# Swapping side chains on a nanobody against a PIN domain

Let's begin with an isoleucine, a hydrophobic residue set between acidic neighbours on a helix of our target, a bacterial PIN domain protein. Every structure and every change in binding here came from computation, with nothing measured at the bench.

The target sequence: MNKNKIEYLVETDILLDHLKNHSNSLSVLEKAMSSGICFTTVINSSELIYSVNSKNEKDILLSLLNALKVLGLHSRYSLYVDEYIGKVLSVRDAIICTVAKLNKLLILTDDTKKFENSGIKVLTSKDL

The starting nanobody: EVQLVESGGGLVQAGGSLRLSCVASGITPLSPAMAWYRQPPGNERDWVATILGKYTDYADSVKGRFTVSRDNAKNTLYLQMNSLEPEDTATYYCWDNSRKIWGQGTLVTVSS

Modelled complex:
């Protein structure tokens, strides 16, 4: 009955780390996928797609997105972003916090300053 | 300078199998994000398969017939190709996404 796995909202920096990793050690994303369920959002996927420079990089990125659960943005999310005024620096980050809160996800990122005042639990590479 | 070297290509009859290998030069480990592509004669390079750690993904045309895998102890990427068809005739390339380098290619010819 208590088989709940950790559910991560994987931030863009963690996804980029995986795509750029050429070491023998497991990436942070690989560790997260082994210990729990990995989500990201259409914001994160859009940031990655917008930044690729070649077809083959896009092919790999699309494979990565297929390995994740990519969440859309519900039309109601804008009604909650004001909770994060003065707590995060951008509307983008407030939307990420909203997604994490309403879907009961932990944010996985090494950019902890972004979310330190958000009230959302943040895990880093050091936590995995 | 890191170079990728594919091997295992050759002539095979339709319905047959081949196993391709890709290694990095020296003792360099392969990146976790690797892919296989193929270039049929007179055509563009087409994506075949991706491996991302333990996750794999395939083009529709090869699903169920091809398997990408890696052996971390040998730093080798593999493509097992079963039930080969003449349409699989191509030069096969491995791609290391983090290093943004291609291998030199290995030719696979499938005869009827």
């Amino acid at each position: 009955m208590n088989k709940n796995k950790i559910e991560y909202l994987v931030e863009t920096d963690i996804l980029l780390d995986h795509l750029k990793n050429h070491s023998n050690s497991l990436s942070v994303l690989e560790k997260a996928m082994s210990s729990g369920i990995c989500f990201t959002t259409v914001i994160n996927s859009s940031e990655l797609i917008y930044s690729v420079n070649s077809k083959n990089e896009k092919d790999i990125l699309l494979s990565l997105l297929n390995a994740l659960k990519v969440l859309g943005l519900h039309s109601r999310y804008s009604l909650y972003v004001d909770e994060y005024i003065g707590k995060v620096l951008s509307v983008r980050d407030a939307i990420i916090c909203t997604v994490a809160k309403l879907n009961k996800l932990l944010i996985l990122t090494d950019d902890t300053k972004k979310f330190e005042n958000s009230g959302i639990k943040v895990l880093t590479s050091k936590d995995l | 300078e890191v170079q990728l070297v594919e091997s295992g290509g050759g002539l095979v009859q339709a319905g047959g199998s081949l196993r391709l290998s890709c290694v990095a030069s020296g003792i360099t480990p392969l990146s976790p994000a690797m892919a296989w592509y193929r270039q049929p004669p007179g055509n563009e390079r087409d994506w075949v398969a991706t491996i991302l750690g333990k996750y794999t993904d395939y083009a529709d045309s090869v699903k169920g017939r091809f398997t990408v895998s890696r052996d971390n102890a040998k730093n080798t990427l593999y493509l097992q190709m079963n039930s080969l068809e003449p349409e699989d005739t191509a030069t096969y390339y491995c791609w290391d996404n983090s290093r943004k380098i291609w291998g030199q290619g290995t030719l696979v010819t499938v005869s009827s």

Numbering runs sequentially along each chain, without an antibody scheme. That isoleucine was the target's I60, initially met by the binder's T50, W95 and N97. I'll call the best design so far the baseline, and each mutant was built on it.

## P29→K/N97→Y

With P29→K/N97→Y, the binder ended up with far weaker predicted binding. In CDR1, P29 had rested on the target's N24, while N97 in CDR3 had touched the target's I60 and hydrogen-bonded to its L19 backbone. The mutant had no reliable pose, so neither swap could be singled out.

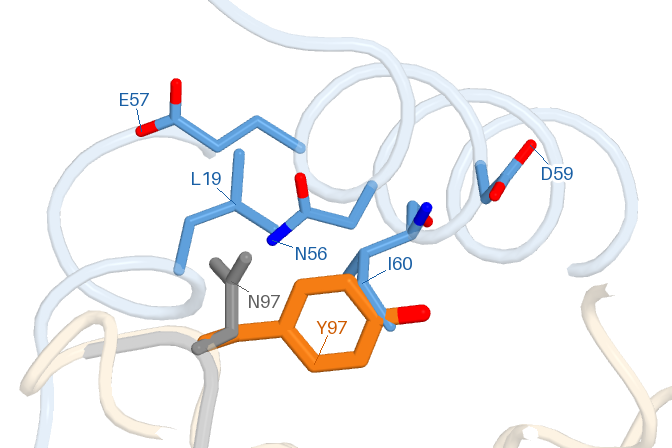
N97→Y laid onto the earlier pose near target L19 and I60, with the old side chain gray, the new one orange and target residues blue. Only one of the repeated predictions is pictured each time, with dashes for its possible hydrogen bonds; the text goes by what most predictions agree on, which may be fewer bonds.

## L52→I/K100→Y

For L52→I/K100→Y, predicted affinity was much lower. L52 in CDR2 had leaned on the target's S63 and L64, and K100 in CDR3 had formed a salt bridge with its E57. Losing that charge or moving the leucine's branch might have hurt, but no trustworthy complex emerged.

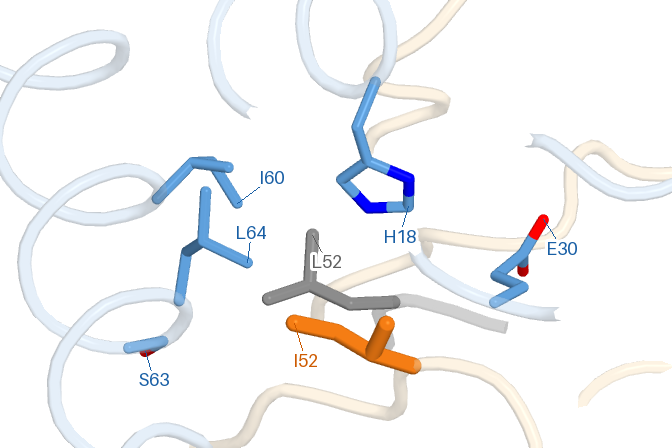
L52→I beside target I60, S63 and L64.

## P29→A/S31→T

When we made P29→A/S31→T, predicted binding fell sharply. These CDR1 residues had touched the target's N24 and H22, respectively, and the mutant could not be placed with confidence. Proline may have braced the loop, though it was never replaced alone.

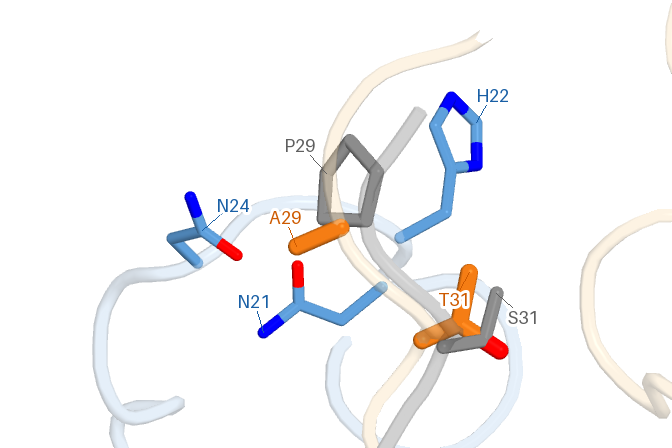
P29→A/S31→T laid onto the earlier pose near target N21, H22 and N24.

## Y55→M/S98→D

Introducing Y55→M/S98→D gave tighter predicted binding and a new baseline. In CDR2, tyrosine had met the target's N66 and A67, whereas flexible methionine reached H18, L29, M33 and A67, a largely hydrophobic patch. In CDR3, aspartate traded serine's contacts with target K20 and N21 for a hydrogen bond to H22. The binder's K54 also picked up target L26 and E30. Either swap could have been responsible.

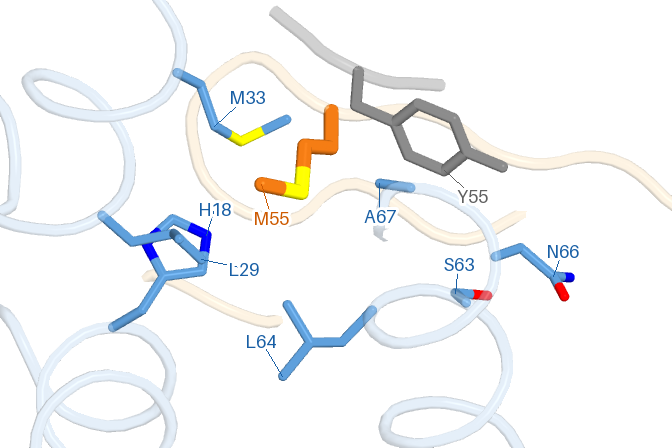
Y55→M among target H18, L29, M33 and A67.

## P32→R

Tested alone, P32→R came out level with the baseline in predicted binding and was set aside. This CDR1 proline had lain against the target's K20, N21 and H22. Arginine hydrogen-bonded to the target's D17 and H18 backbones and formed a salt bridge with its E30. The cost of burying a flexible, charged side chain perhaps offset those gains.

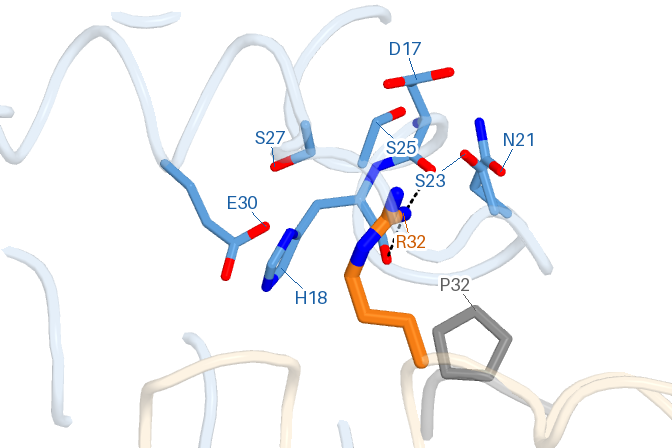
P32→R with target D17, H18, N21 and E30.

## W95→N/N97→M

As for W95→N/N97→M, the binder was predicted to bind far worse, with no dependable pose. Both CDR3 residues had touched the target's I60, and W95 had also covered its N56. Removing the broad tryptophan ring was a plausible cause, though not an isolated one.

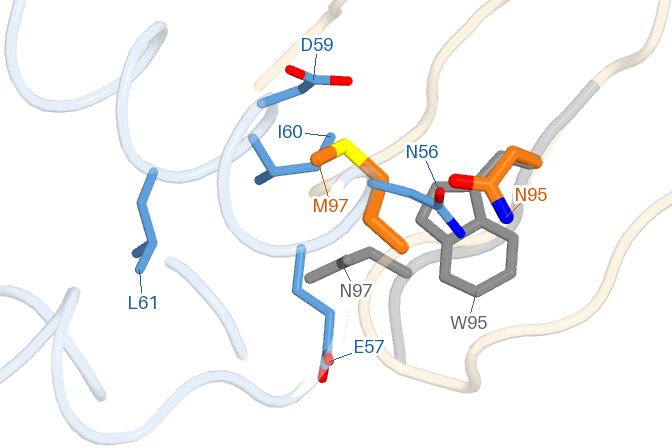
W95→N/N97→M laid onto the earlier pose near target N56 and I60.

## L30→I/P32→R

The mutant L30→I/P32→R had higher predicted affinity and became the baseline. Arginine again reached the target's H18 backbone and E30. Since it had made little difference alone, the comparison pointed to I30, at least in this pairing. Yet neither leucine nor isoleucine there touched the target consistently, so contacts didn't explain the gain.

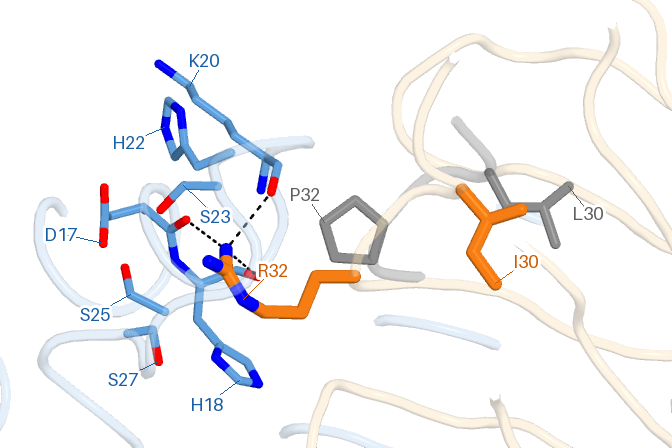
L30→I/P32→R near target H18, S25 and S27.

## D57→N/D98→T

When we made D57→N/D98→T, predicted binding went down, and we kept the baseline. In CDR2, neutral asparagine retained aspartate's hydrogen bond to the target's S63 but lost the one to N66. T98 stayed against the target's K20 and added a bond to its L19 backbone. Either lost charge could have mattered.

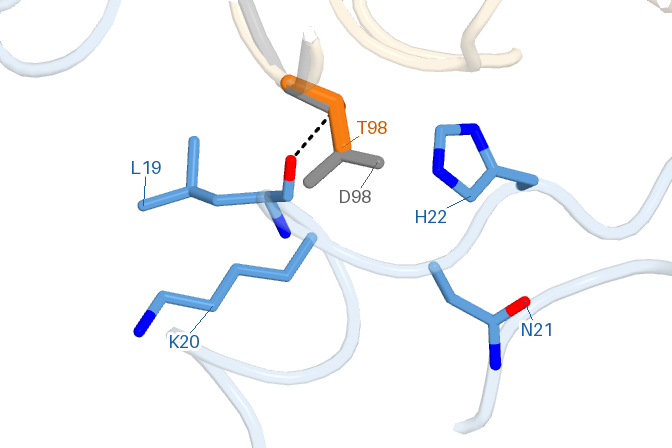
D98→T beside target L19, K20 and H22.

## N97→F

Introducing N97→F tightened predicted binding, and we carried it forward. Asparagine had by then touched only the target's I60, while phenylalanine spread across L19, E57, I60 and L61. The ring probably filled a hydrophobic recess. Tyrosine and methionine had fared badly here, but each came with another swap.

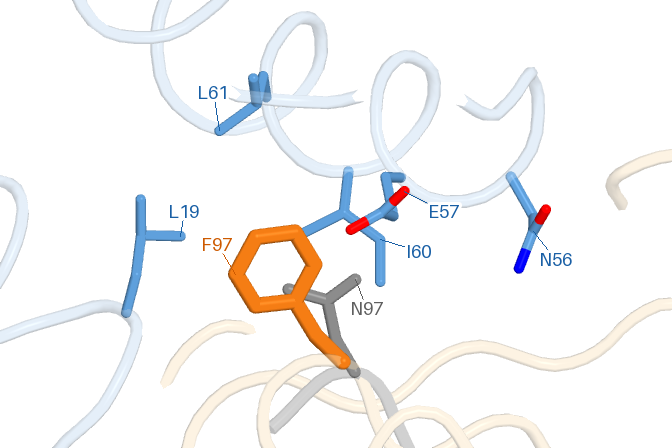
N97→F among target L19, E57, I60 and L61.

## K54→H/R99→L

On testing, K54→H/R99→L was predicted to match the baseline and wasn't kept. Histidine preserved lysine's contacts with the target's L26 and E30 and added a hydrogen bond to E30. In CDR3, leucine rested on the target's H22 as arginine had. Neither positive charge seemed essential.

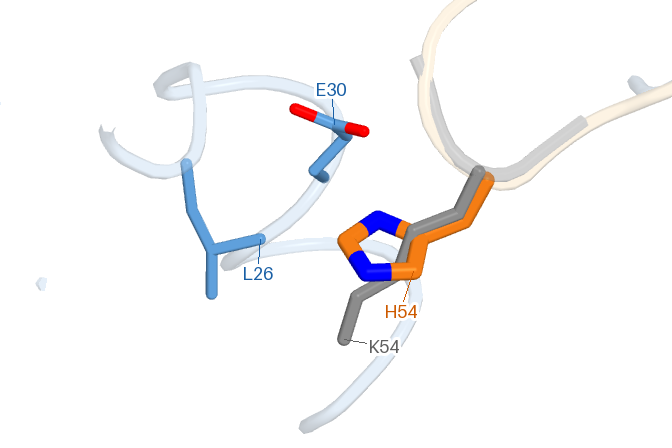
K54→H beside target L26 and E30.

## R32→Y/D98→Q

With R32→Y/D98→Q, the binder ended up binding worse in the prediction. Tyrosine hydrogen-bonded to the target's E30 but gave up arginine's salt bridge and its bonds to the target backbone around N21 to S25. Glutamine's new bonds to the backbone of target L19, K20 and N21 evidently didn't compensate.

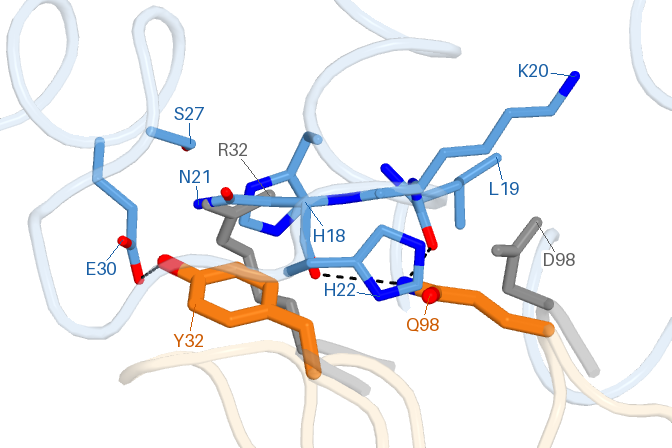
R32→Y/D98→Q near target H18, K20, N21, H22 and E30.

## G53→T

For G53→T, predicted affinity was lower. This CDR2 glycine had only grazed the target's H18 and E30. Threonine pressed against E30, while the binder's neighbouring L52 and K54 lost their backbone hydrogen bonds to H18 and E30, respectively. The loop seemed to need glycine's small size or flexibility.

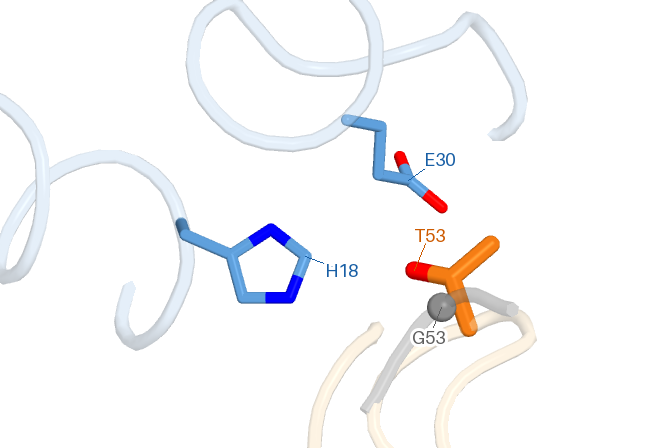
G53→T beside target H18 and E30.

## D98→Q

When we made D98→Q alone, predicted binding stayed put, as did the baseline. Glutamine let go of the target's H22 and hydrogen-bonded to its K20 backbone. That even trade suggested R32→Y had caused the earlier pair's decline.

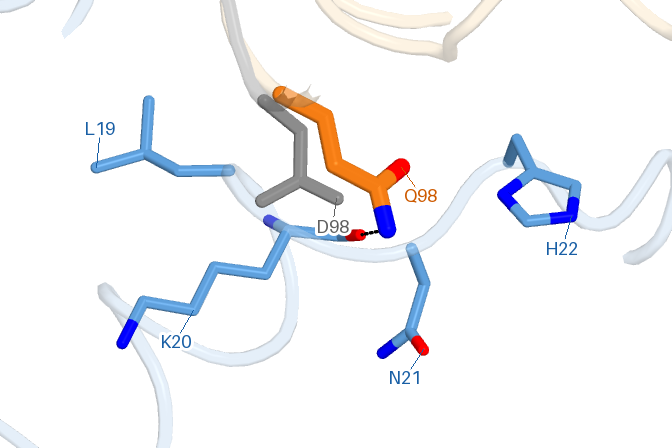
D98→Q near target K20 and H22.

## D98→E

Introducing D98→E left predicted binding steady, so aspartate stayed. The longer acid still touched the target's K20 and H22 but lost the hydrogen bond to H22, which was apparently dispensable.

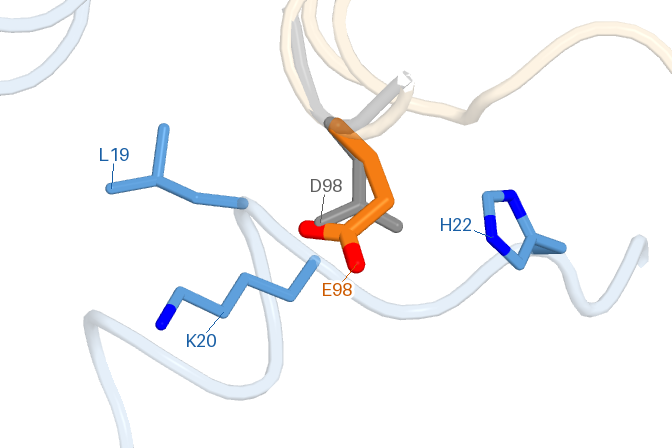
D98→E beside target K20 and H22.

## G53→L/D98→N

Put to the test, G53→L/D98→N fell behind the baseline in predicted binding. Leucine met the target's E30, and the binder's R32 lost its salt bridge there, along with bonds to the D17 and H18 backbones. N98 exchanged aspartate's bond to target H22 for backbone bonds to L19 and K20. Given the threonine result, crowding at position 53 was the likelier cause.

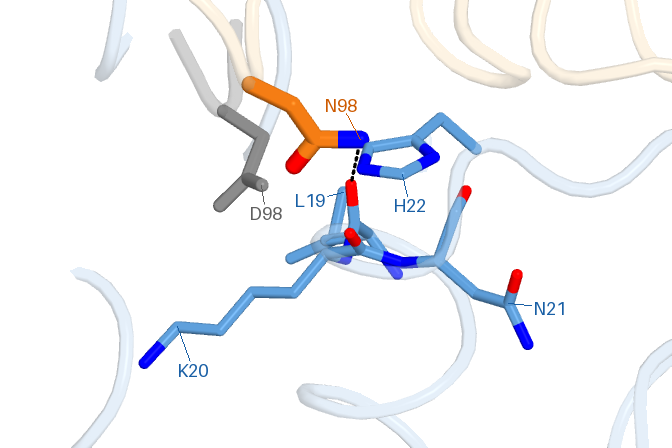
D98→N near target L19, K20 and H22.

## R32→K/M55→L

As for R32→K/M55→L, the binder was predicted to bind better, and both swaps were kept. Lysine retained the salt bridge to the target's E30 and bonds to its N21, S23 and S25 backbones, but lost those to D17 and H18. Leucine held the target's M33 and A67 while giving up H18, which the binder's L52 now leaned on. The shorter side chains may have fitted more snugly, though their contributions weren't separated.

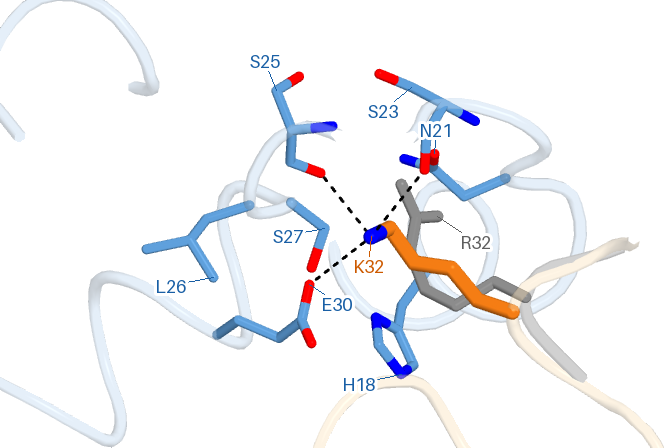
R32→K with target N21, S23, S25 and E30.

## What this target wants

That last mutant was the best overall. It carried L30→I/P32→K/Y55→L/N97→F/S98→D and was predicted to bind far better than the start, with a confidently modelled interface.

The final sequence: EVQLVESGGGLVQAGGSLRLSCVASGITPISKAMAWYRQPPGNERDWVATILGKLTDYADSVKGRFTVSRDNAKNTLYLQMNSLEPEDTATYYCWDFDRKIWGQGTLVTVSS

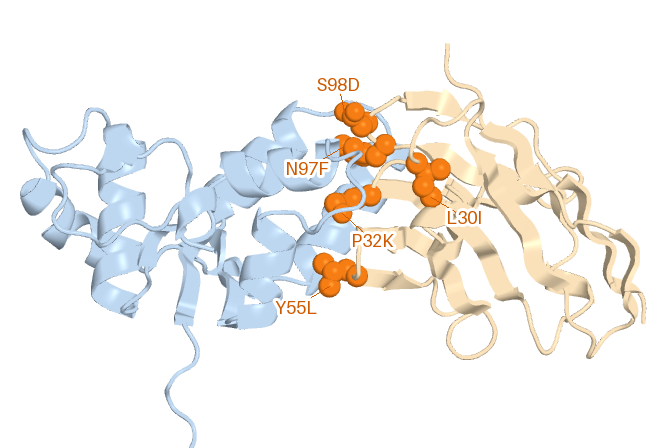
The final complex, with the target pale blue, the binder pale orange and side chains differing from the start as orange spheres.

So, what did the predictions favor? They favored hydrophobic cover around the target's I60, from the binder's W95 and especially F97. They favored a long, positive side chain at binder position 32, reaching the target's E30 and nearby loop backbone, together with I30. An aliphatic residue at 55 suited the target's M33 and A67.

The binder's Y37 and W47 met target D59, its T50, L52 and D57 met S63, and its K100 paired with E57, though none was tested alone. Position 98 accepted aspartate, glutamate or glutamine.

The predictions argued against adding bulk at G53 or putting tyrosine at 32, and, less directly, against replacing P29, W95, D57, L52 or K100. They also showed that extra hydrogen bonds did not reliably improve a design.